# Fitting a nanobody to a hexapeptide repeat transferase

The surface this nanobody covered was a mixed landscape of acidic strand residues, a proline-rich loop and a small hydrophobic patch near the N-terminus. It belongs to a transferase hexapeptide repeat protein from Propionibacteriaceae.

Target sequence: MSASRALTVARALAWLLPAGAMKNRLLTRLGHRIAPRASVAPNLVWDVDEFVVADGASVLSGNMIRHLGAVELGEDAMLGRFNLVSAHPAYKANYPEPNGLFLGDGAKVLNRHQLDCSAAVHVRSFASVAGHGTTVLTHGVDLGRDAQAAYPVTVGERSFVGARCLLLGGAELPPHSVLAAGSTLLRSRGDERPESLYAGNPAVFRKKVDGAWFHRRHPHTWNLYVPGTGRTIRG

Starting nanobody: QLQLVESGGGLVQAGGSMRLSCAASRNVLDYTPGWHRQAPGKQRELVAKIRGLSEHYADSVKGRFTISRDNTKNTVYLQMNSLKVEDTAVYYCAAWGRLALDYYWGQGTQVTVSS

Modelled complex:
């Protein structure tokens, strides 16, 4: 415990450094896996067993990240600013699989979200947890057993989660789909349809969706549509 | 597909030591390897796991068991010291896949601690 505490303190101090190659090398020496072209800004990081940050990925500033088995960002993925990403320490100590936050290539979690990662939260490739104010709650009380339990949450590939949503443990947003802003997504029943809009509390299938955004080859939305003129400004 | 093969089990007297090995068919750097055990009539329980530089142990084995790995040999170890009769169980090597959501088990090795 004392040696582990010293490592935890050393990592926390290193995570406060400004982004740069020296920080990446130091974090790697401290047992993380930070690619040379990753950008990891100052963050409050405590008791995370391993960060894995691929080339082109970024962790922006001001996040509080605590008590996780892993945080993984694929190529060009982004964790934005001022997110709370946490778990109770008992989950990583007792659950065999690593809890934490797992972003696929080109996936994004934007700003000011609250992510309880007591079980894994997966944001698959090119998916986006957009806006702000979304809460993911992977753990809860099993009333029948009088015990806590946690179940993973998955945002499917190329899917979009609008602002101020609630996703409960075991929720699955299928691929190429939208969870409308302000919706509550409950535990999956195994029959979710891809390419669909889900909305409400509880969120239910509303209609099929498509659009150029779902097929983009880069992780960013650079184009600007101007309704007043009908013009799209290419980025 | 990751394959895991345990070895090193057997009979040992209480207070003794034993080292279990788990040979992996490929590099386990991208996995979370661990050891579980199942005593007769009981449910399987996590004994230890390792991720990066972090080690986690069940309370019943803290201070007596040490998990380690040798990435050059694709091997994970469990050093068991000060063994007790209640440590008698089948010990399983397991690994959780980083992005694959795959959970892989070995076949198990018997550890019997006699008084």

Every structure and binding outcome here was computed, and none was measured. Each trial mutated the running best, which at first was the starting nanobody.

## Trial 1: T32E and S54K

The binder's Thr32, in CDR1, rested against target Pro98, while its Ser54, in CDR2, hydrogen-bonded to target Asp49. Versus the running best, T32E with S54K was predicted to bind far worse. No reliable pose emerged, and the two new charges could not be judged separately.

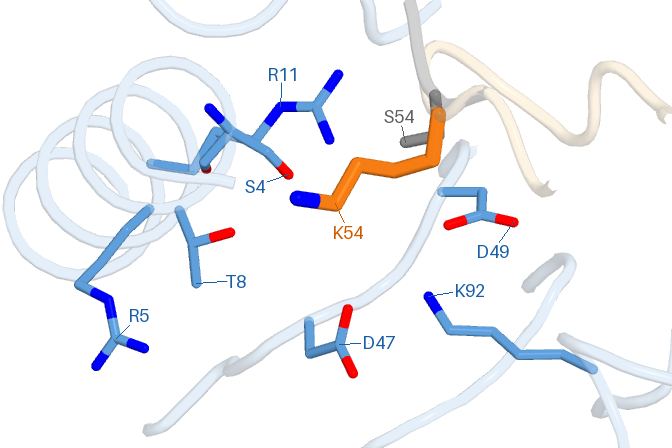
S54K overlaid on the earlier pose near target Asp47, Asp49 and Lys92, with the old side chain gray, the new one orange and target residues blue. Throughout, dashed lines are the polar contacts of just the one model drawn; the discussion ignores those that don't recur across predictions.

## Trial 2: R51D and R98M

Binder Arg51, in CDR2, formed salt bridges with target Glu50 and Glu72, and Arg98, in CDR3, also paired with Glu72. In the R51D and R98M variant, the modelled hold on the target was far weaker. The binder found no convincing position, plausibly because it had lost two positive charges and gained an acid opposite an acidic patch.

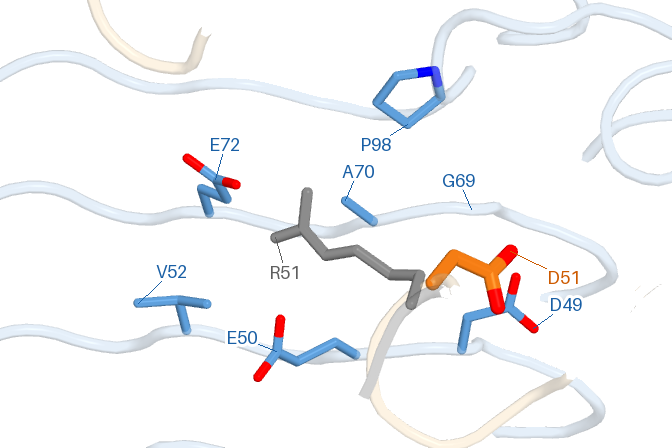
R51D overlaid on the earlier pose, near target Asp49, Glu50 and Glu72.

## Trial 3: R98Y

R98Y alone replaced the binder arginine that paired with target Glu72. The predicted outcome was a steep decline in binding. There was no dependable pose to inspect, but a neutral ring cannot form a salt bridge, so the charge probably mattered.

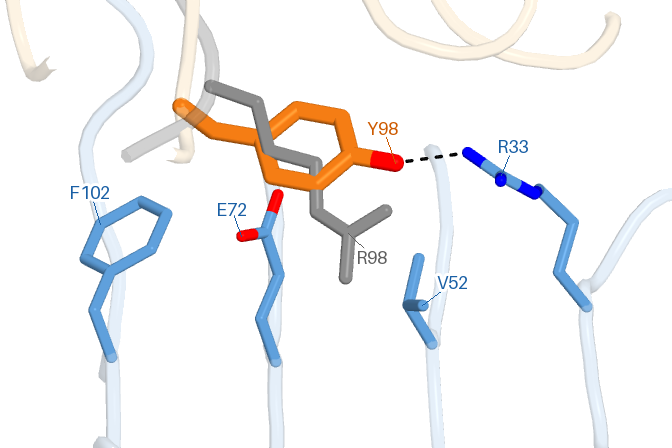
R98Y with target Arg33, Val52, Glu72 and Phe102.

## Trial 4: K49M and R51Y

In CDR2, Lys49 hydrogen-bonded to the backbone of target Lys92 and Tyr95, while Arg51 bridged the target's two glutamates. Together, K49M and R51Y seemed to hurt predicted binding badly. The placement became uncertain. Methionine cannot donate those hydrogen bonds and tyrosine lacks the charge, so either could have been responsible.

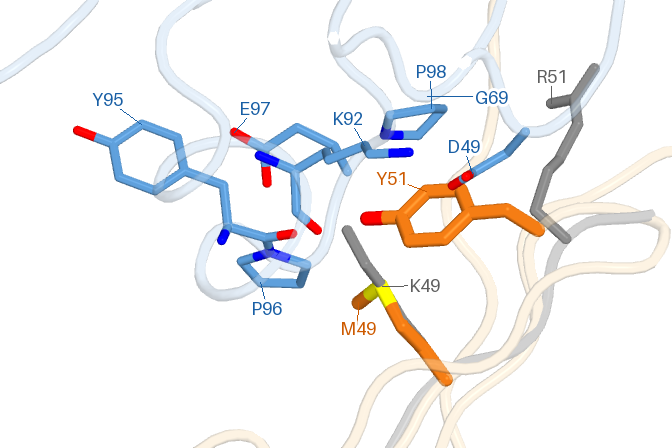
R51Y and K49M overlaid on the earlier pose, near target Asp49, Lys92, Tyr95 and Pro96.

## Trial 5: D30Y

Asp30, in CDR1, formed a salt bridge with target Arg33. With D30Y, computed binding deteriorated sharply relative to the running best. No trustworthy pose remained. The salt bridge was no longer possible, but the trouble may have been the bulk of the ring.

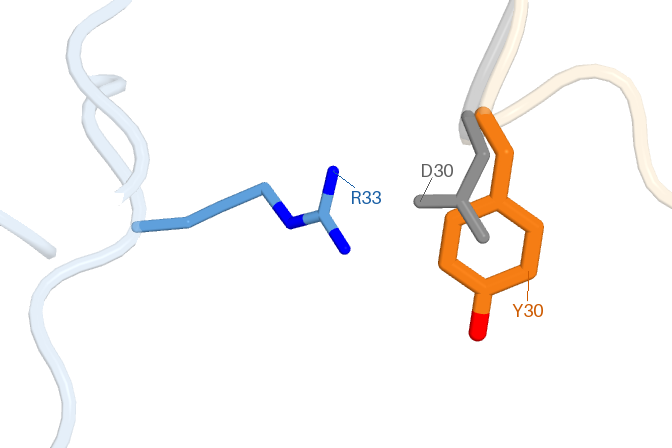
D30Y overlaid on the earlier pose, beside target Arg33.

## Trial 6: T32F and Y103V

Binder Thr32 touched target Pro98, and Tyr103, in CDR3, lay against target Pro96. The variant carrying T32F and Y103V was predicted to bind far better, and it became the running best.

Phe32 spread across target Glu50, Ala70, Pro98 and Phe102, whereas Val103 made no lasting contact. Binder Arg51 gave up its salt bridges and hydrogen-bonded to the backbone of target Pro96. New hydrogen bonds also joined the binder's Gly52 backbone to target Glu50, and its Ser54 to the target's Ala3 backbone. Either mutation could have helped the loops resettle.

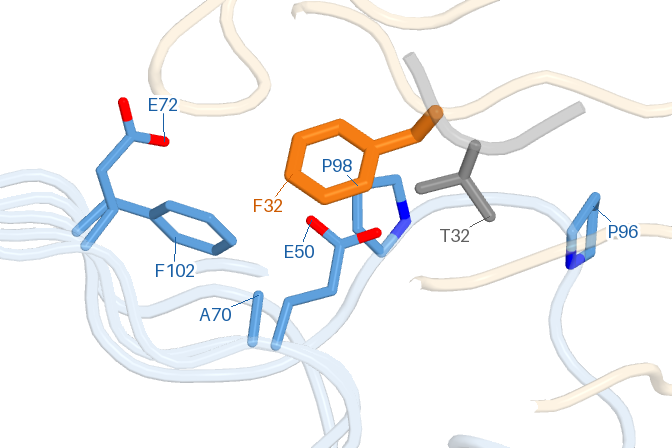
T32F among target Glu50, Ala70, Pro98 and Phe102.

## Trial 7: G52S

Gly52, in CDR2, reached target Glu50 through its backbone. In the G52S variant, the predicted grip was much weaker. Ser52 hydrogen-bonded to the backbone of target Asp49 instead, while binder Ser54 and Glu55 lost their bonds to the target's N-terminus. The turn may have needed glycine's small size or flexibility.

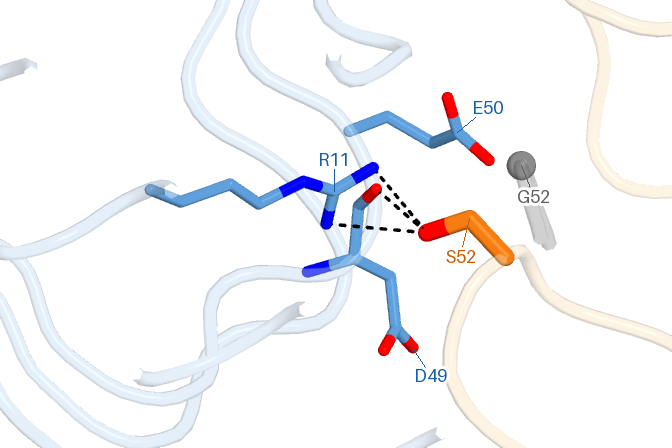
G52S near target Arg11, Asp49 and Glu50.

## Trial 8: S54N and W96K

S54N altered the binder serine bonded to target Ala3 and Asp49, and W96K replaced the CDR3 tryptophan lying along target Pro96, Glu97 and Pro98. The result was a large drop in predicted binding. No credible pose was found. Aromatic rings stack well on prolines, which made the lost tryptophan a suspect, though this pair did not isolate it.

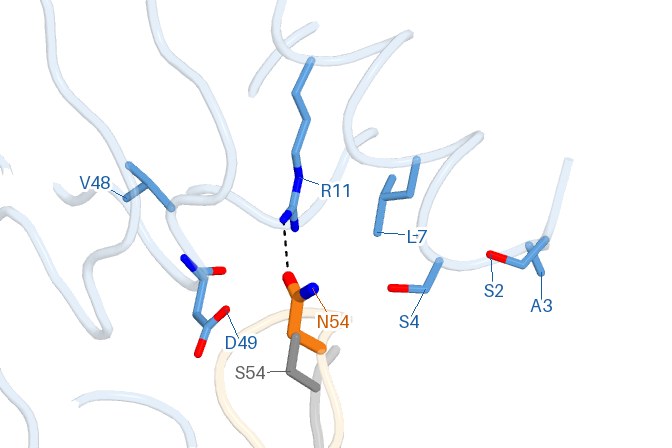
S54N near target Ser2, Ala3 and Asp49.

## Trial 9: D30T

Binder Asp30 still paired with target Arg33. D30T seemed to help predicted binding and was carried forward. Thr30 only grazed target Arg33 and Glu50. Binder Leu29 lost its backbone bond to that arginine, and binder Phe32 and Gly52 lost their contacts with Glu50. These changes did not explain the gain, but the salt bridge was evidently dispensable here.

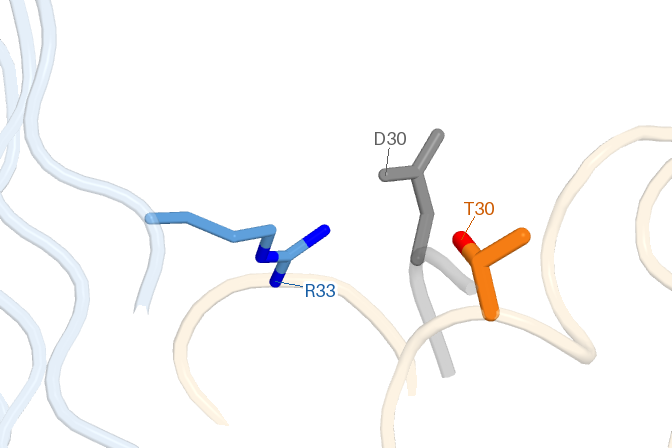
D30T beside target Arg33.

## Trial 10: W96M

Binder Trp96 covered the target loop from Pro96 to Pro98. With W96M alone, modelled binding deteriorated greatly. The complex could not be placed reliably, suggesting that a flexible hydrophobic chain was no substitute for the broad, flat ring.

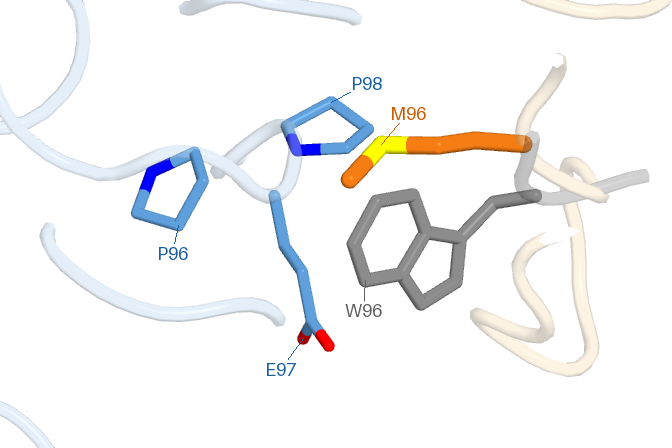
W96M with target Pro96, Glu97 and Pro98.

## Trial 11: S54V and R98L

By now, binder Ser54 touched target Ser2 and hydrogen-bonded to Asp49, while binder Arg98 paired with target Asp105. Versus the running best, S54V with R98L was predicted to bind worse. Val54 met Asp49 without a hydrogen bond, and Leu98 merely brushed target Val52 and Glu72. Binder Arg51 returned to its two glutamates, which apparently did not make up for the lost polar contacts.

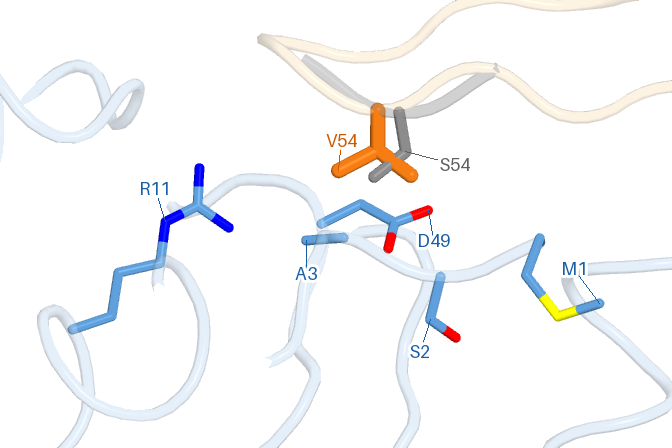
S54V near target Ser2, Ala3 and Asp49.

## Trial 12: F32T

Binder Phe32 lay against target Ala70, Pro98 and Phe102. In the F32T variant, which restored the original residue, the computed hold was stronger, and this became the running best.

Thr32 touched only Pro98, but binder Tyr31 now reached target Glu72, and binder Arg51 settled against target Glu50, despite nearing the positive Arg33 of the target. The smaller residue may have made room for its neighbours. This also hinted that Y103V had contributed to the earlier gain, although it was never tested alone.

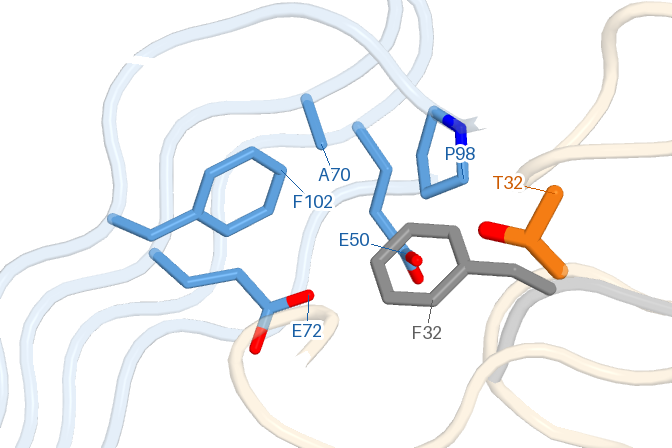
F32T among target Ala70, Glu72, Pro98 and Phe102.

## Trial 13: A100G

A100G removed the CDR3 methyl group that sat against target Phe102. The predicted outcome was a large decline in binding. Gly100 scarcely reached target Phe102 and His122. In CDR1, Thr30 lost a backbone hydrogen bond to target Arg33, and Tyr31 came away from target Arg33 and Glu72. Less packing and a floppier loop may have unsettled the wider interface.

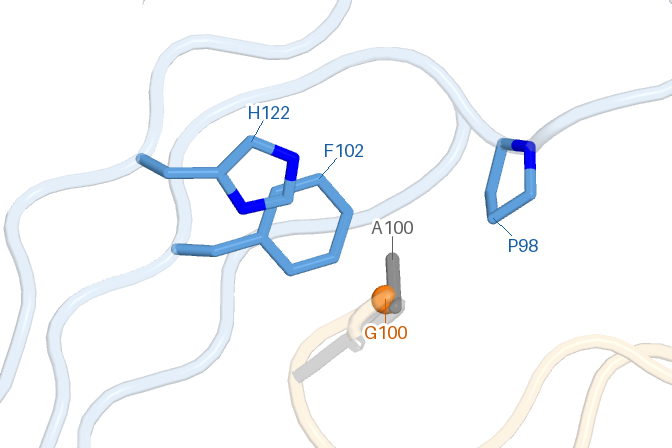
A100G near target Pro98, Phe102 and His122.

## Trial 14: Y31R

Binder Tyr31 leaned on target Arg33 and Glu72. Y31R seemed to make little difference to predicted binding, and the running best kept its tyrosine. Arg31 gained a salt bridge with Glu72 but sat close to Arg33, so attraction and repulsion may have roughly cancelled.

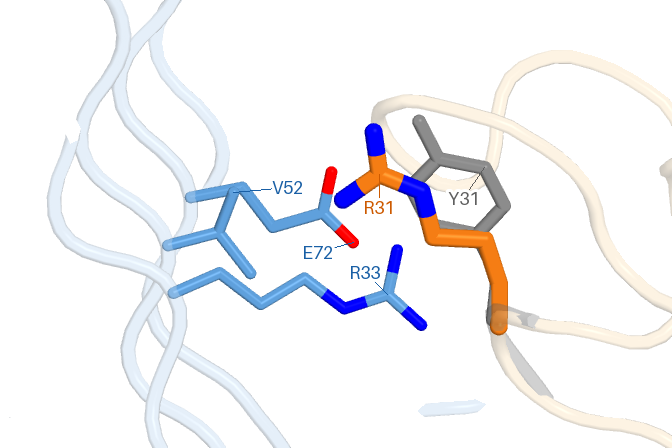
Y31R with target Arg33, Val52 and Glu72.

## Trial 15: K49E

Binder Lys49 still hydrogen-bonded to the backbone of target Lys92 and Tyr95. With K49E, predicted binding deteriorated severely. No dependable pose emerged. Glutamate, like the methionine tried earlier, cannot donate hydrogen bonds to backbone carbonyls, which probably left this loop without an anchor.

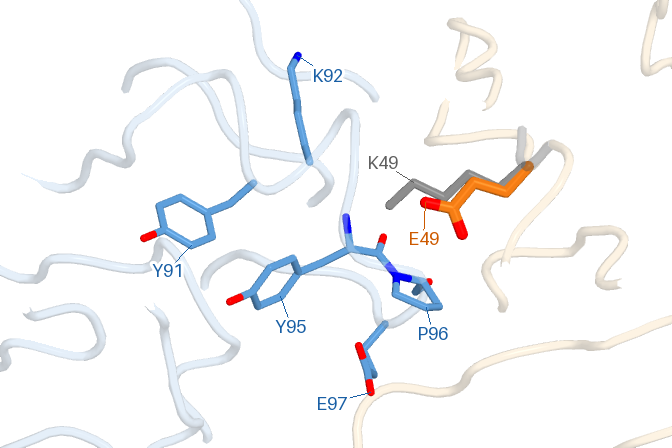
K49E overlaid on the earlier pose, near target Lys92, Tyr95 and Glu97.

## Trial 16: L99F

Leu99, in CDR3, touched target Glu72 and Phe102, with its backbone hydrogen-bonded to the glutamate. L99F was predicted to bind worse than the running best. Phe99 kept those contacts, reached target Gly74, Leu103 and Gly104, and added a backbone bond to target His122. However, the binder lost its Thr30 hydrogen bond and Tyr31 packing, so the local gain seemed to come at CDR1's expense.

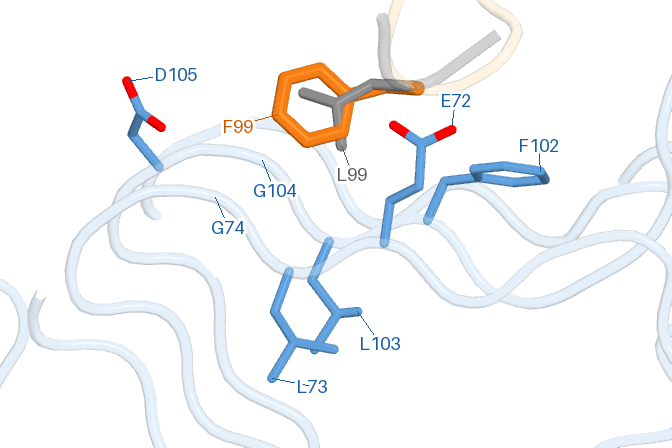
L99F among target Glu72, Gly74, Phe102, Leu103 and Gly104.

## Trial 17: L53F

Leu53, in CDR2, nestled against target Leu7 and Gly31. In the L53F variant, the modelled hold was weaker. Phe53 additionally reached target Leu30, but the binder's Thr30 hydrogen bond and Tyr31 packing again disappeared. The larger ring may have nudged the nanobody out of its seat.

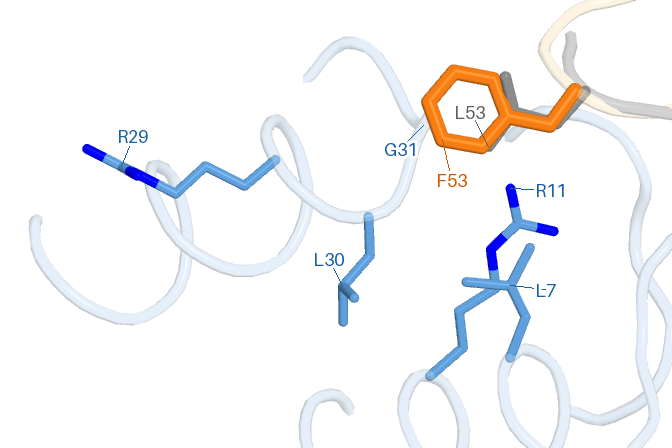
L53F with target Leu7, Leu30 and Gly31.

## The resulting design

The best design overall came from trial 12. It differed from the start only by D30T and Y103V, yet it was predicted to bind far better, with a confidently modelled interface.

Final nanobody: QLQLVESGGGLVQAGGSMRLSCAASRNVLTYTPGWHRQAPGKQRELVAKIRGLSEHYADSVKGRFTISRDNTKNTVYLQMNSLKVEDTAVYYCAAWGRLALDVYWGQGTQVTVSS

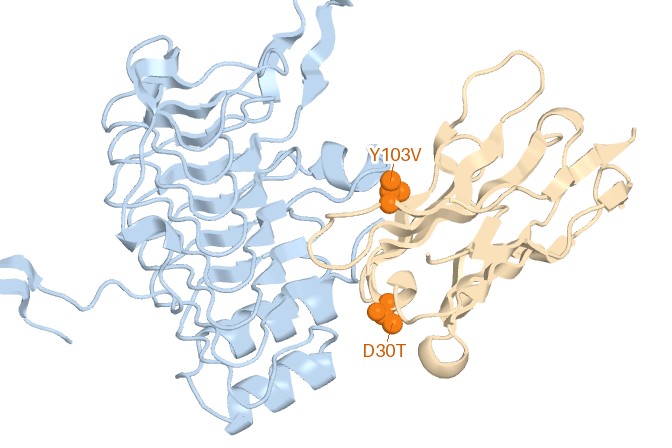
The whole final complex, with the target pale blue, the binder pale orange and the side chains changed by D30T and Y103V as orange spheres.

## What this target wants from a binder

Along the target's proline-rich loop, the predictions favored a broad aromatic face at binder Trp96 and a positive hydrogen-bond donor at binder Lys49. Opposite the acids, they favored binder Arg51 for target Glu50 and Glu72, binder Arg98 for target Glu72 or Asp105, and binder Ser54 for target Asp49. The case for Arg51 and Ser54 was less direct, since both were only mutated alongside other residues.

Elsewhere on the binder, the predictions mostly preferred modest side chains: threonine at 30 and 32, glycine at 52, alanine at 100, leucine at 53 and 99, and probably valine at 103. Position 31 accepted tyrosine or arginine. The changes to avoid were removing the positive anchors, replacing the tryptophan, trimming Ala100, and adding bulk that won nearby contacts while loosening CDR1.